# An antibody Fv against a helical face of a tetratricopeptide repeat protein

A tryptophan on a helix, with leucines and charged residues for neighbours, is the landmark of this site. It belongs to a tetratricopeptide repeat protein from Streptomycetaceae, and the binder is an antibody Fv. Every structure here is modelled, and every effect on binding comes from calculation rather than experiment.

Target sequence: MRDAEDIDVRGRLHTARELLAEGREREAAELVEYVLAHRTGLPAEDMAGSCGLSARLLALRGEQVRAGLLADLAVWLARSGTPGPCQARAFLDRAHTLHLLGDCEQALACLRTARELAPGHVPAPAPWEEPAQAS

Starting Fv: VH: EVQLQQSGAELVKPGASVKLSCTSSGFDFSGYFYQWVKQRPEEGLEWIGRIFPYLGLIKYDPKFQGKATITVDTSSNTAYLQLNSLTSEDTALYYCTRGPPRPSKEPEYWGQGTLVTVSA VL: DIQMTQSPASLSASVGETVTITCRASGNIYKQLSWFQQKQGKSPQLLVYSASNLADGVPSRFSGSGSGTQYSLKINSLQPEDFGTYYCQHEFYLISTFGGGTKLEIK

Co-folded model of the target and the binder:
């Protein structure tokens, strides 16, 4: 039996990811903060998604230490569940976070891991992943 | 380098309660897992539970539910273990640990242990 | 809940030998397993995390391996300072459990 709040959490996270993709960072952050403030005891997959998105948003705000910690926590939480799209999402969130923090080598490693975990479910390559040029 | 300083030895009577402390040096107290581990004399390690303070994520081994309570005080960088209704089975050395969520490569630290002796 | 079976319970070996300690989980723990060394009278120290990653400062003669339900700690070229008790610990999902321990005596 699923709790109505569990459904609302996934909807809020989906919306927050769309807002982030549109550059609406403040609105995305408000939704993620609401989820984290109200959902102690969330299923591990939902907590992982929340932490991963929060990490990306914190990195955009320059909160480097906390962003790195939440990106790591997202992966740890996702590994406590079933391998597949949830783990891939956590590694993608970590990749974006590390890129924003300037760790491009580790960011690319995370991206490769996400593709291995869910080859048919990995989103389009991030803009920073494409080669800048062929010099 | 992080140091975990645990409170001193306790000598208590059966039926009493005790609260052990573990103070972490360093930055970012809330961003690490804090765990408590029991070791009875000449026996192995038993995991009691852990907390991730930033999100209040707490888990206990079922054997310790009702016996143990883990709390934190982030203003003093201190984790606590409270043990209730003490019996001779609770006589043990109690360790606290601090470790990061993996995949982090940061080290895991262990405190020196606090001896609790339950004696009539 | 996941049960951990650690073997052997005790082990005697000579300096220079290679030894292997194993842990078997009752279900898949997805490489979320750590190895610890406890020398007599001291706190446990982390040797390996996530099944195969060597902790900082641990000699390269230690190595971890495994996946699924089967995990091993290998100590190459045993040294006098390696005696003590070794524990595995899983951290999969809900609760954590230590193995029963392996007492390593060097002769």
């Amino acid at each position: 039996m699923r709790d109505a709040e569990d459904i609302d959490v996934r909807g809020r996270l989906h919306t927050a990811r769309e807002l982030l993709a549109e550059g609406r960072e403040r609105e995305a952050a408000e939704l993620v903060e609401y989820v984290l403030a109200h959902r102690t005891g969330l299923p591990a997959e939902d907590m992982a998604g929340s932490c991963g998105l929060s990490a990306r948003l914190l990195a955009l705000r320059g909160e480097q230490v906390r962003a790195g910690l939440l990106a790591d926590l997202a992966v740890w939480l996702a590994r406590s569940g079933t391998p597949g799209p949830c783990q891939a999402r956590a590694f993608l969130d970590r990749a974006h976070t590390l890129h924003l923090l300037g760790d491009c080598e580790q960011a690319l490693a995370c991206l490769r891991t996400a593709r291995e975990l869910a080859p048919g479910h990995v989103p389009a390559p991030a803009p920073w992943e494409e080669p800048a040029q062929a010099s | 380098e992080v140091q975990l300083q645990q409170s001193g030895a306790e000598l208590v009577k059966p039926g009493a309660s005790v609260k052990l402390s573990c103070t972490s040096s360093g930055f970012d107290f809330s961003g690490y897992f804090y765990q408590w581990v029991k070791q009875r004399p000449e026996e192995g390690l038993e995991w009691i539970g852990r907390i991730f303070p930033y999100l209040g994520l707490i888990k206990y081994d079922p054997k310790f539910q009702g016996k143990a309570t883990i709390t934190v005080d982030t203003s003093s960088n201190t984790a606590y273990l409270q043990l209730n209704s003490l019996t001779s089975e609770d006589t043990a050395l109690y360790y606290c640990t601090r470790g990061p969520p993996r995949p982090s490569k940061e080290p895991e630290y262990w405190g020196q242990g606090t001896l609790v002796t339950v004696s009539a | 809940d996941i049960q951990m079976t650690q073997s052997p319970a005790s082990l005697s070996a000579s300096v220079g030998e290679t030894v292997t300690i194993t842990c078997r989980a009752s279900g898949n723990i997805y490489k979320q397993l750590s190895w610890f060394q406890q020398k007599q009278g001291k706190s446990p120290q982390l040797l390996v995390y996530s099944a195969s990653n060597l902790a900082d400062g641990v000699p390269s003669r230690f190595s971890g391996s495994g996946s699924g339900t089967q995990y091993s700690l290998k100590i190459n070229s045993l040294q006098p300072e390696d005696f003590g008790t070794y524990y595995c610990q899983h951290e999969f999902y809900l609760i954590s459990t230590f193995g029963g321990g392996t007492k390593l005596e060097i002769k």

Numbering is sequential along each chain and follows no antibody scheme. Binder residues are marked heavy or light.

In the starting model, heavy Phe33, Arg50 and Pro101 gather around the tryptophan, target Trp76. Heavy Phe52 and Tyr54 follow the helix towards its N-terminal end, while light Tyr30, Gln32 and Phe92 meet its C-terminal end and the loop beyond. Each design is built on the best design so far and compared with it.

## CDR-H2 and CDR-L3 at opposite ends of the helix

The first design, heavy Tyr54Ser/light Phe92Tyr, is predicted to be deleterious. Heavy Tyr54 lies against target Arg66 and Leu70, and serine exchanges that packing for a backbone hydrogen bond to target Arg39. Light Phe92 rests on target Ser80, whereas tyrosine only grazes Gly81. Light Gln32 also loses its hydrogen bond to the backbone of target Arg79. Both ends seem to loosen, so neither mutation can take the blame alone.

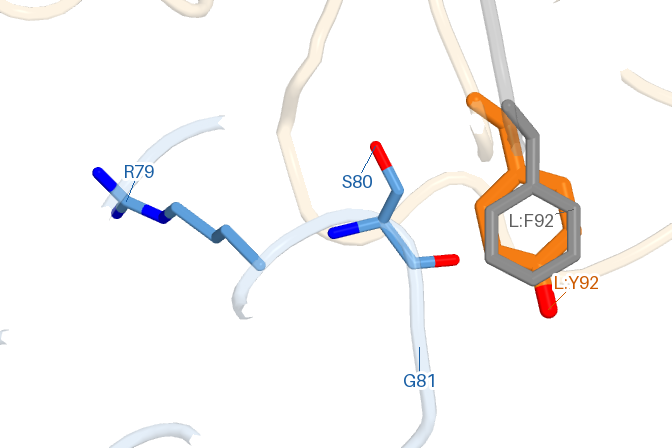
Light Phe92Tyr beside target Arg79, Ser80 and Gly81, with the old side chain gray, the new one orange and the target residues blue. Each close-up shows one of several predicted models, with close polar atoms joined by dashes; the description keeps to bonds found in a majority of the models.

Light Glu91Asp/Phe92Tyr is predicted to be strongly damaging. In the starting design, light Glu91 just brushes target Trp76, and light Phe92 covers target Ser80. The variant cannot be placed reliably on the target, which leaves no new contacts to interpret.

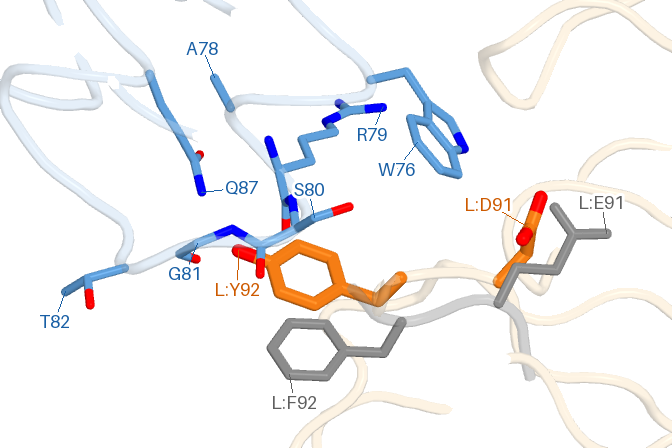
Light Glu91Asp/Phe92Tyr laid onto the earlier pose, near target Trp76, Arg79, Ser80 and Gly81.

On its own, light Glu91Asp is also predicted to be strongly damaging, again with no dependable binding geometry. Aspartate keeps the charge but is one methylene shorter. The glancing contact with target Trp76 does not explain so large an effect, though the glutamate's reach may help organize the surrounding loops.

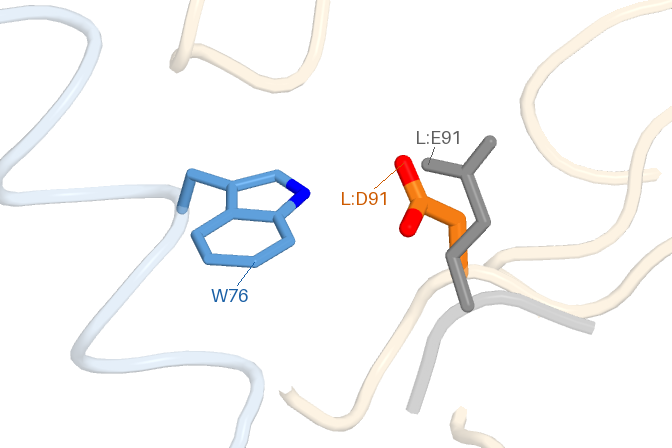
Light Glu91Asp superimposed on the earlier pose, next to target Trp76.

## CDR-H3 around target Asp72

For heavy Pro101Val, the prediction is severely deleterious. The proline sits against target Asp72, Leu73 and Trp76, and the valine variant finds no convincing placement. Both side chains are small and nonpolar, but proline also restrains the backbone, which may matter in this version of the loop.

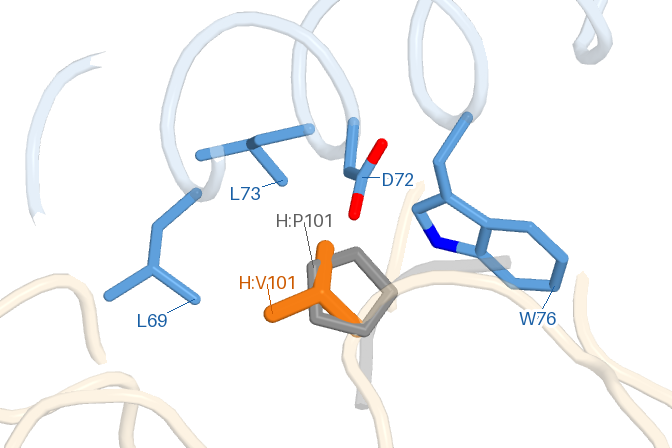
Heavy Pro101Val with target Leu69, Asp72, Leu73 and Trp76.

Heavy Ser104Tyr is predicted to be highly damaging. The serine scarcely reaches target Asp72, and the variant's position on the target is uncertain. An aromatic ring may be too bulky for this part of the loop, but the contacts cannot establish that.

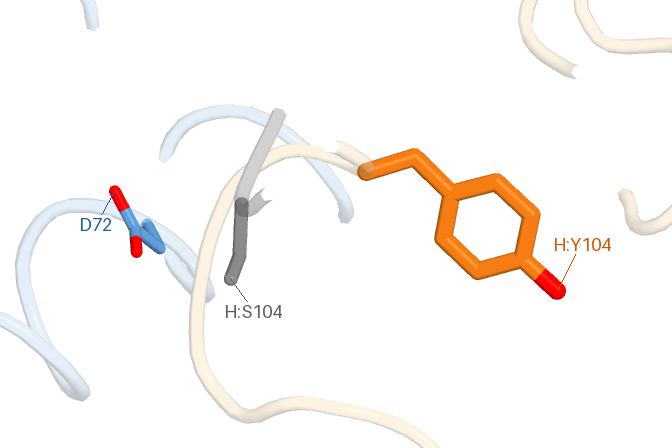
Heavy Ser104Tyr laid onto the earlier pose, beside target Asp72.

The pair heavy Ser104Asp/light Phe92Leu is predicted to be strongly deleterious, and it yields no trustworthy complex. Aspartate could bring a negative charge close to target Asp72, while leucine removes the flat ring that lies on target Ser80. Either could be responsible.

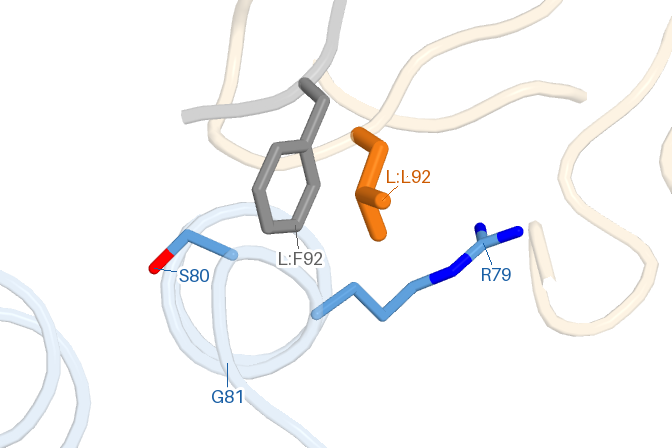
Light Phe92Leu with target Arg79, Ser80 and Gly81.

With heavy Arg102Glu/Pro103Leu, the predicted effect is severely damaging. Heavy Arg102 skims target Asp72 and Trp76, and heavy Pro103 nestles against target Asp72, Val75 and Arg94. The variant has no reliable pose. Reversing a charge near the target's aspartate and releasing a proline's restraint are both plausible costs. The starting Fv remains the best design so far.

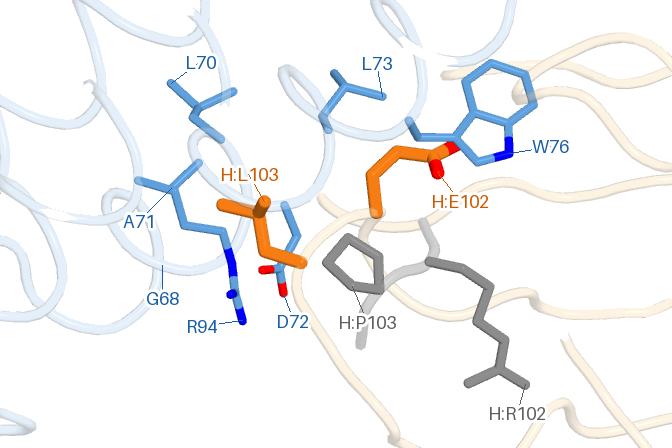
Heavy Arg102Glu/Pro103Leu overlaid on the earlier pose, among target residues including Asp72, Leu73, Trp76 and Arg94.

Heavy Pro101Val/Arg102Lys is predicted to be advantageous. Valine keeps the contacts with target Asp72 and Leu73 but gives up Trp76, and lysine settles against target Asp72, which arginine hardly reached. A positive side chain suits that acidic neighbour, although the modelled contact is packing rather than a salt bridge.

The changes spread across the interface. Heavy Tyr54 gains target Leu69, and heavy Leu55 gains target Leu70 and Leu73. In exchange, packing is lost between heavy Phe33 and target Leu73, heavy Pro103 and target Val75, and light Gln32 and target Arg79. Since the same valine is predicted to be very damaging beside arginine, lysine evidently changes what the loop can accept. Lysine alone is untested, so the gain belongs to the pair, and both mutations are carried forward.

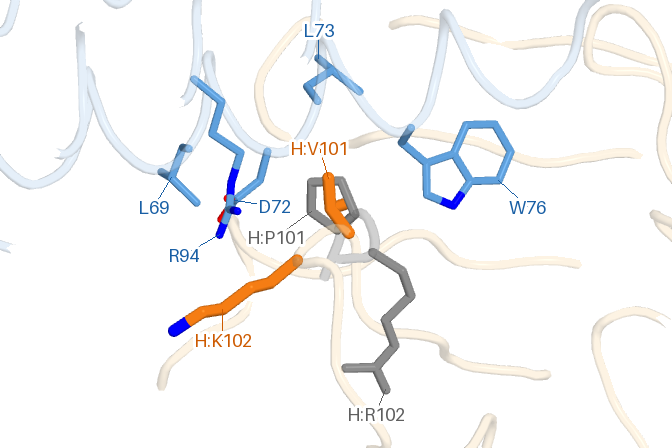
Heavy Pro101Val/Arg102Lys with target Leu69, Asp72, Leu73, Trp76 and Arg94.

## CDR-L1 at the end of the helix

Light Gln32Lys is predicted to be beneficial. In the best design so far, the glutamine hydrogen-bonds to the backbone of target Arg79 and Gly81, and lysine keeps those partners. Elsewhere, heavy Pro103 regains target Val75. The C-terminal end of a helix exposes carbonyl oxygens and carries a partial negative charge, so a charged donor probably suits it better than a neutral amide. This mutation joins the two in CDR-H3.

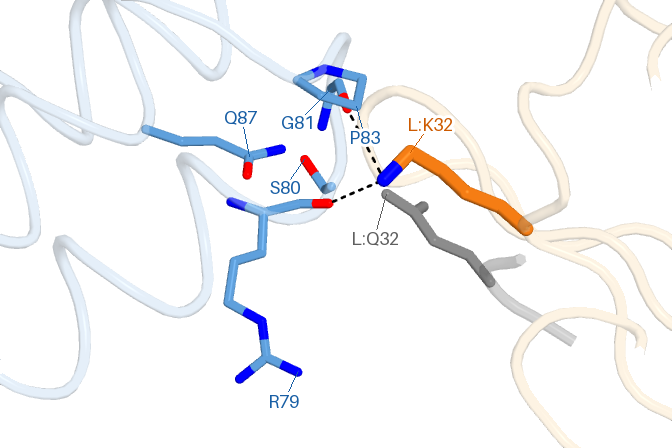
Light Gln32Lys with target Arg79, Ser80, Gly81, Pro83 and Gln87.

## The heavy chain over the target's leucines

Heavy Tyr54Phe/Val101Pro is predicted to be strongly deleterious. By now heavy Tyr54 hydrogen-bonds to target Arg66 and lies against Arg66, Leu69 and Leu70, while heavy Val101 contacts target Asp72 and Leu73. Phenylalanine lacks the hydroxyl, and the restored proline may fit poorly beside heavy Lys102. The modelled complex is too uncertain to read, and the two effects cannot be separated.

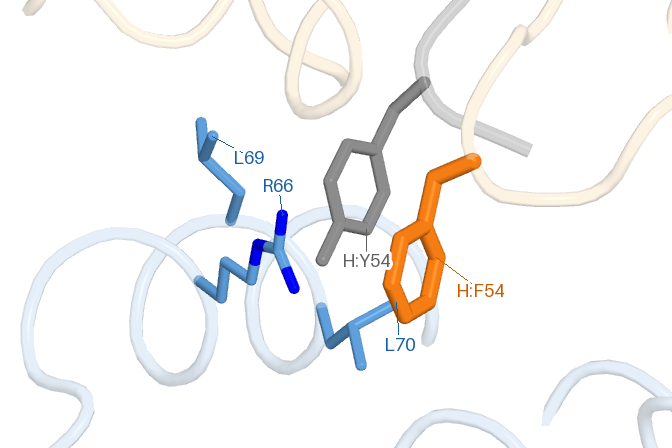
Heavy Tyr54Phe with target Arg66, Leu69 and Leu70.

For heavy Tyr54Phe/Leu55Tyr, the prediction is highly damaging. Phenylalanine keeps only target Leu69, losing Leu70 and both the packing and the hydrogen bond with Arg66. Heavy Leu55 contacts target Arg39, Leu70 and Leu73, and makes a backbone hydrogen bond to that arginine. Its replacement retains the leucines and adds packing and a hydrogen bond at target Leu69, the bond being to its backbone, but lets go of Arg39. Heavy Val101 picks up target Trp76. Losing both target arginines probably outweighs these gains, though neither mutation is tested alone.

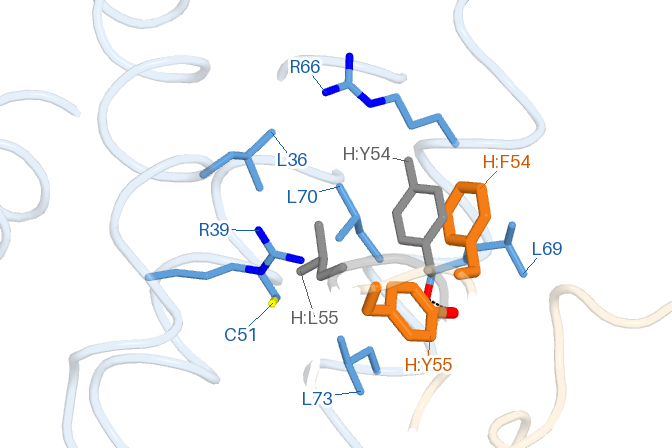
Heavy Tyr54Phe/Leu55Tyr among target residues including Arg39, Arg66, Leu69, Leu70 and Leu73.

## The light-chain loops and the rim of the site

Light Lys32Tyr/Leu94Trp is predicted to be severely deleterious. Light Lys32 bonds to the backbone of target Arg79 and Gly81, and light Leu94 fits among target Ala44, Trp76, Leu77 and Ser80. No credible placement emerges for the variant. Tyrosine removes the charge at the helix end, and tryptophan may overfill the leucine's niche.

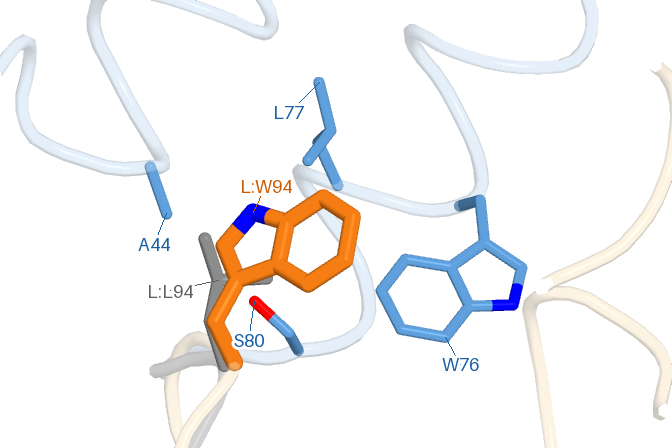
Light Leu94Trp laid onto the earlier pose, with target Ala44, Trp76, Leu77 and Ser80.

The combination heavy Leu57Ile/light Tyr30Arg is predicted to be strongly damaging. Heavy Leu57 touches target Met47, and light Tyr30 lies over target Thr82 and Pro83. Isoleucine moves the side-chain branch closer to the backbone, and arginine gives up an often favorable pairing of aromatic ring and proline. With the variant's orientation unresolved, these remain possible causes only.

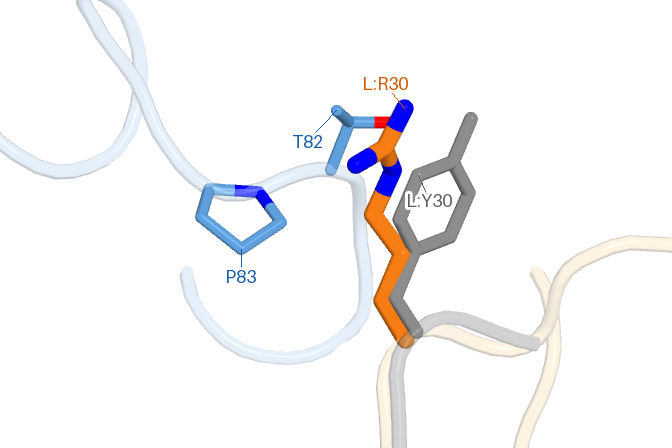
Light Tyr30Arg superimposed on the earlier pose, beside target Thr82 and Pro83.

Heavy Gly31Tyr is predicted to be deleterious. Glycine makes only marginal contact with target Leu69, whereas tyrosine reaches target Arg66 and Leu70, and the Fv shifts. Heavy Asp28 gains a salt bridge with target Arg66, heavy Tyr32 meets target Leu69, and heavy Val101 meets target Trp76. However, heavy Tyr54 loses its hydrogen bond to target Arg66 and its contact with Leu69, and heavy Lys102 leaves target Asp72. The new ring seems to compete for a surface that heavy Tyr54 already serves, and the mutation is not kept.

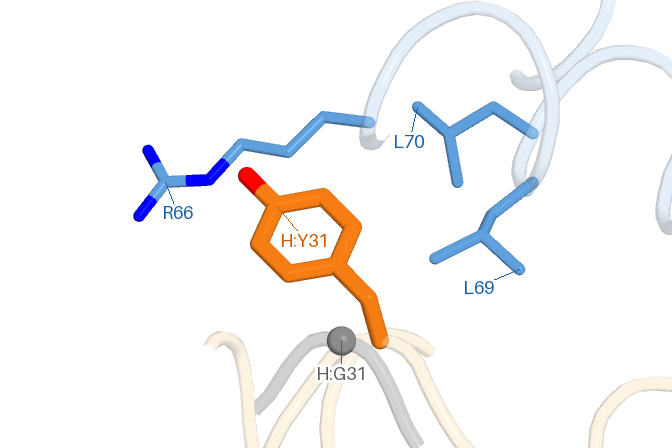
Heavy Gly31Tyr with target Arg66, Leu69 and Leu70, the old binder laid onto the new pose.

## The whole interface

The best design overall is heavy Pro101Val/heavy Arg102Lys/light Gln32Lys. Together these mutations are predicted to be strongly advantageous over the start, and the modelled interface is of moderate confidence.

Final Fv: VH: EVQLQQSGAELVKPGASVKLSCTSSGFDFSGYFYQWVKQRPEEGLEWIGRIFPYLGLIKYDPKFQGKATITVDTSSNTAYLQLNSLTSEDTALYYCTRGPVKPSKEPEYWGQGTLVTVSA VL: DIQMTQSPASLSASVGETVTITCRASGNIYKKLSWFQQKQGKSPQLLVYSASNLADGVPSRFSGSGSGTQYSLKINSLQPEDFGTYYCQHEFYLISTFGGGTKLEIK

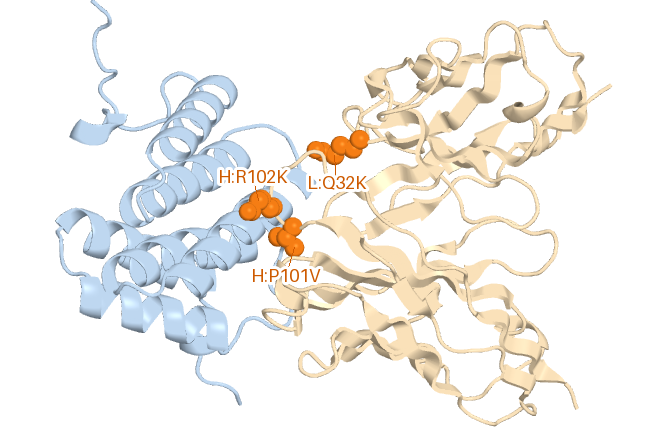
The final complex, with the target pale blue, the binder pale orange and the side chains that differ from the start as orange spheres.

The predictions favor a binder that encloses target Trp76, here with heavy Phe33, Arg50 and Phe52 and light Glu91 and Leu94. Over the target's leucines they favor heavy Tyr54 and Leu55, which combine nonpolar packing with hydrogen bonds to target Arg66 and Arg39. Near target Asp72, they prefer a compact hydrophobic residue and a flexible cation together, heavy Val101 and Lys102, followed by heavy Pro103. At the helix end they favor a positive donor, light Lys32, with aromatic light Tyr30, Phe92 and Tyr93 along the adjoining target loop.

They argue against shortening light Glu91, placing tyrosine at heavy 31 or 104, and introducing heavy Val101 while heavy Arg102 remains. Acidic replacements near target Asp72, loss of the heavy Tyr54 hydroxyl and a larger residue at light 94 also look unfavorable, although that evidence comes only from paired mutations. On this surface, the predictions favor modest changes that preserve the hydrogen bonds at both ends of the helix over larger rings that add contacts at their expense.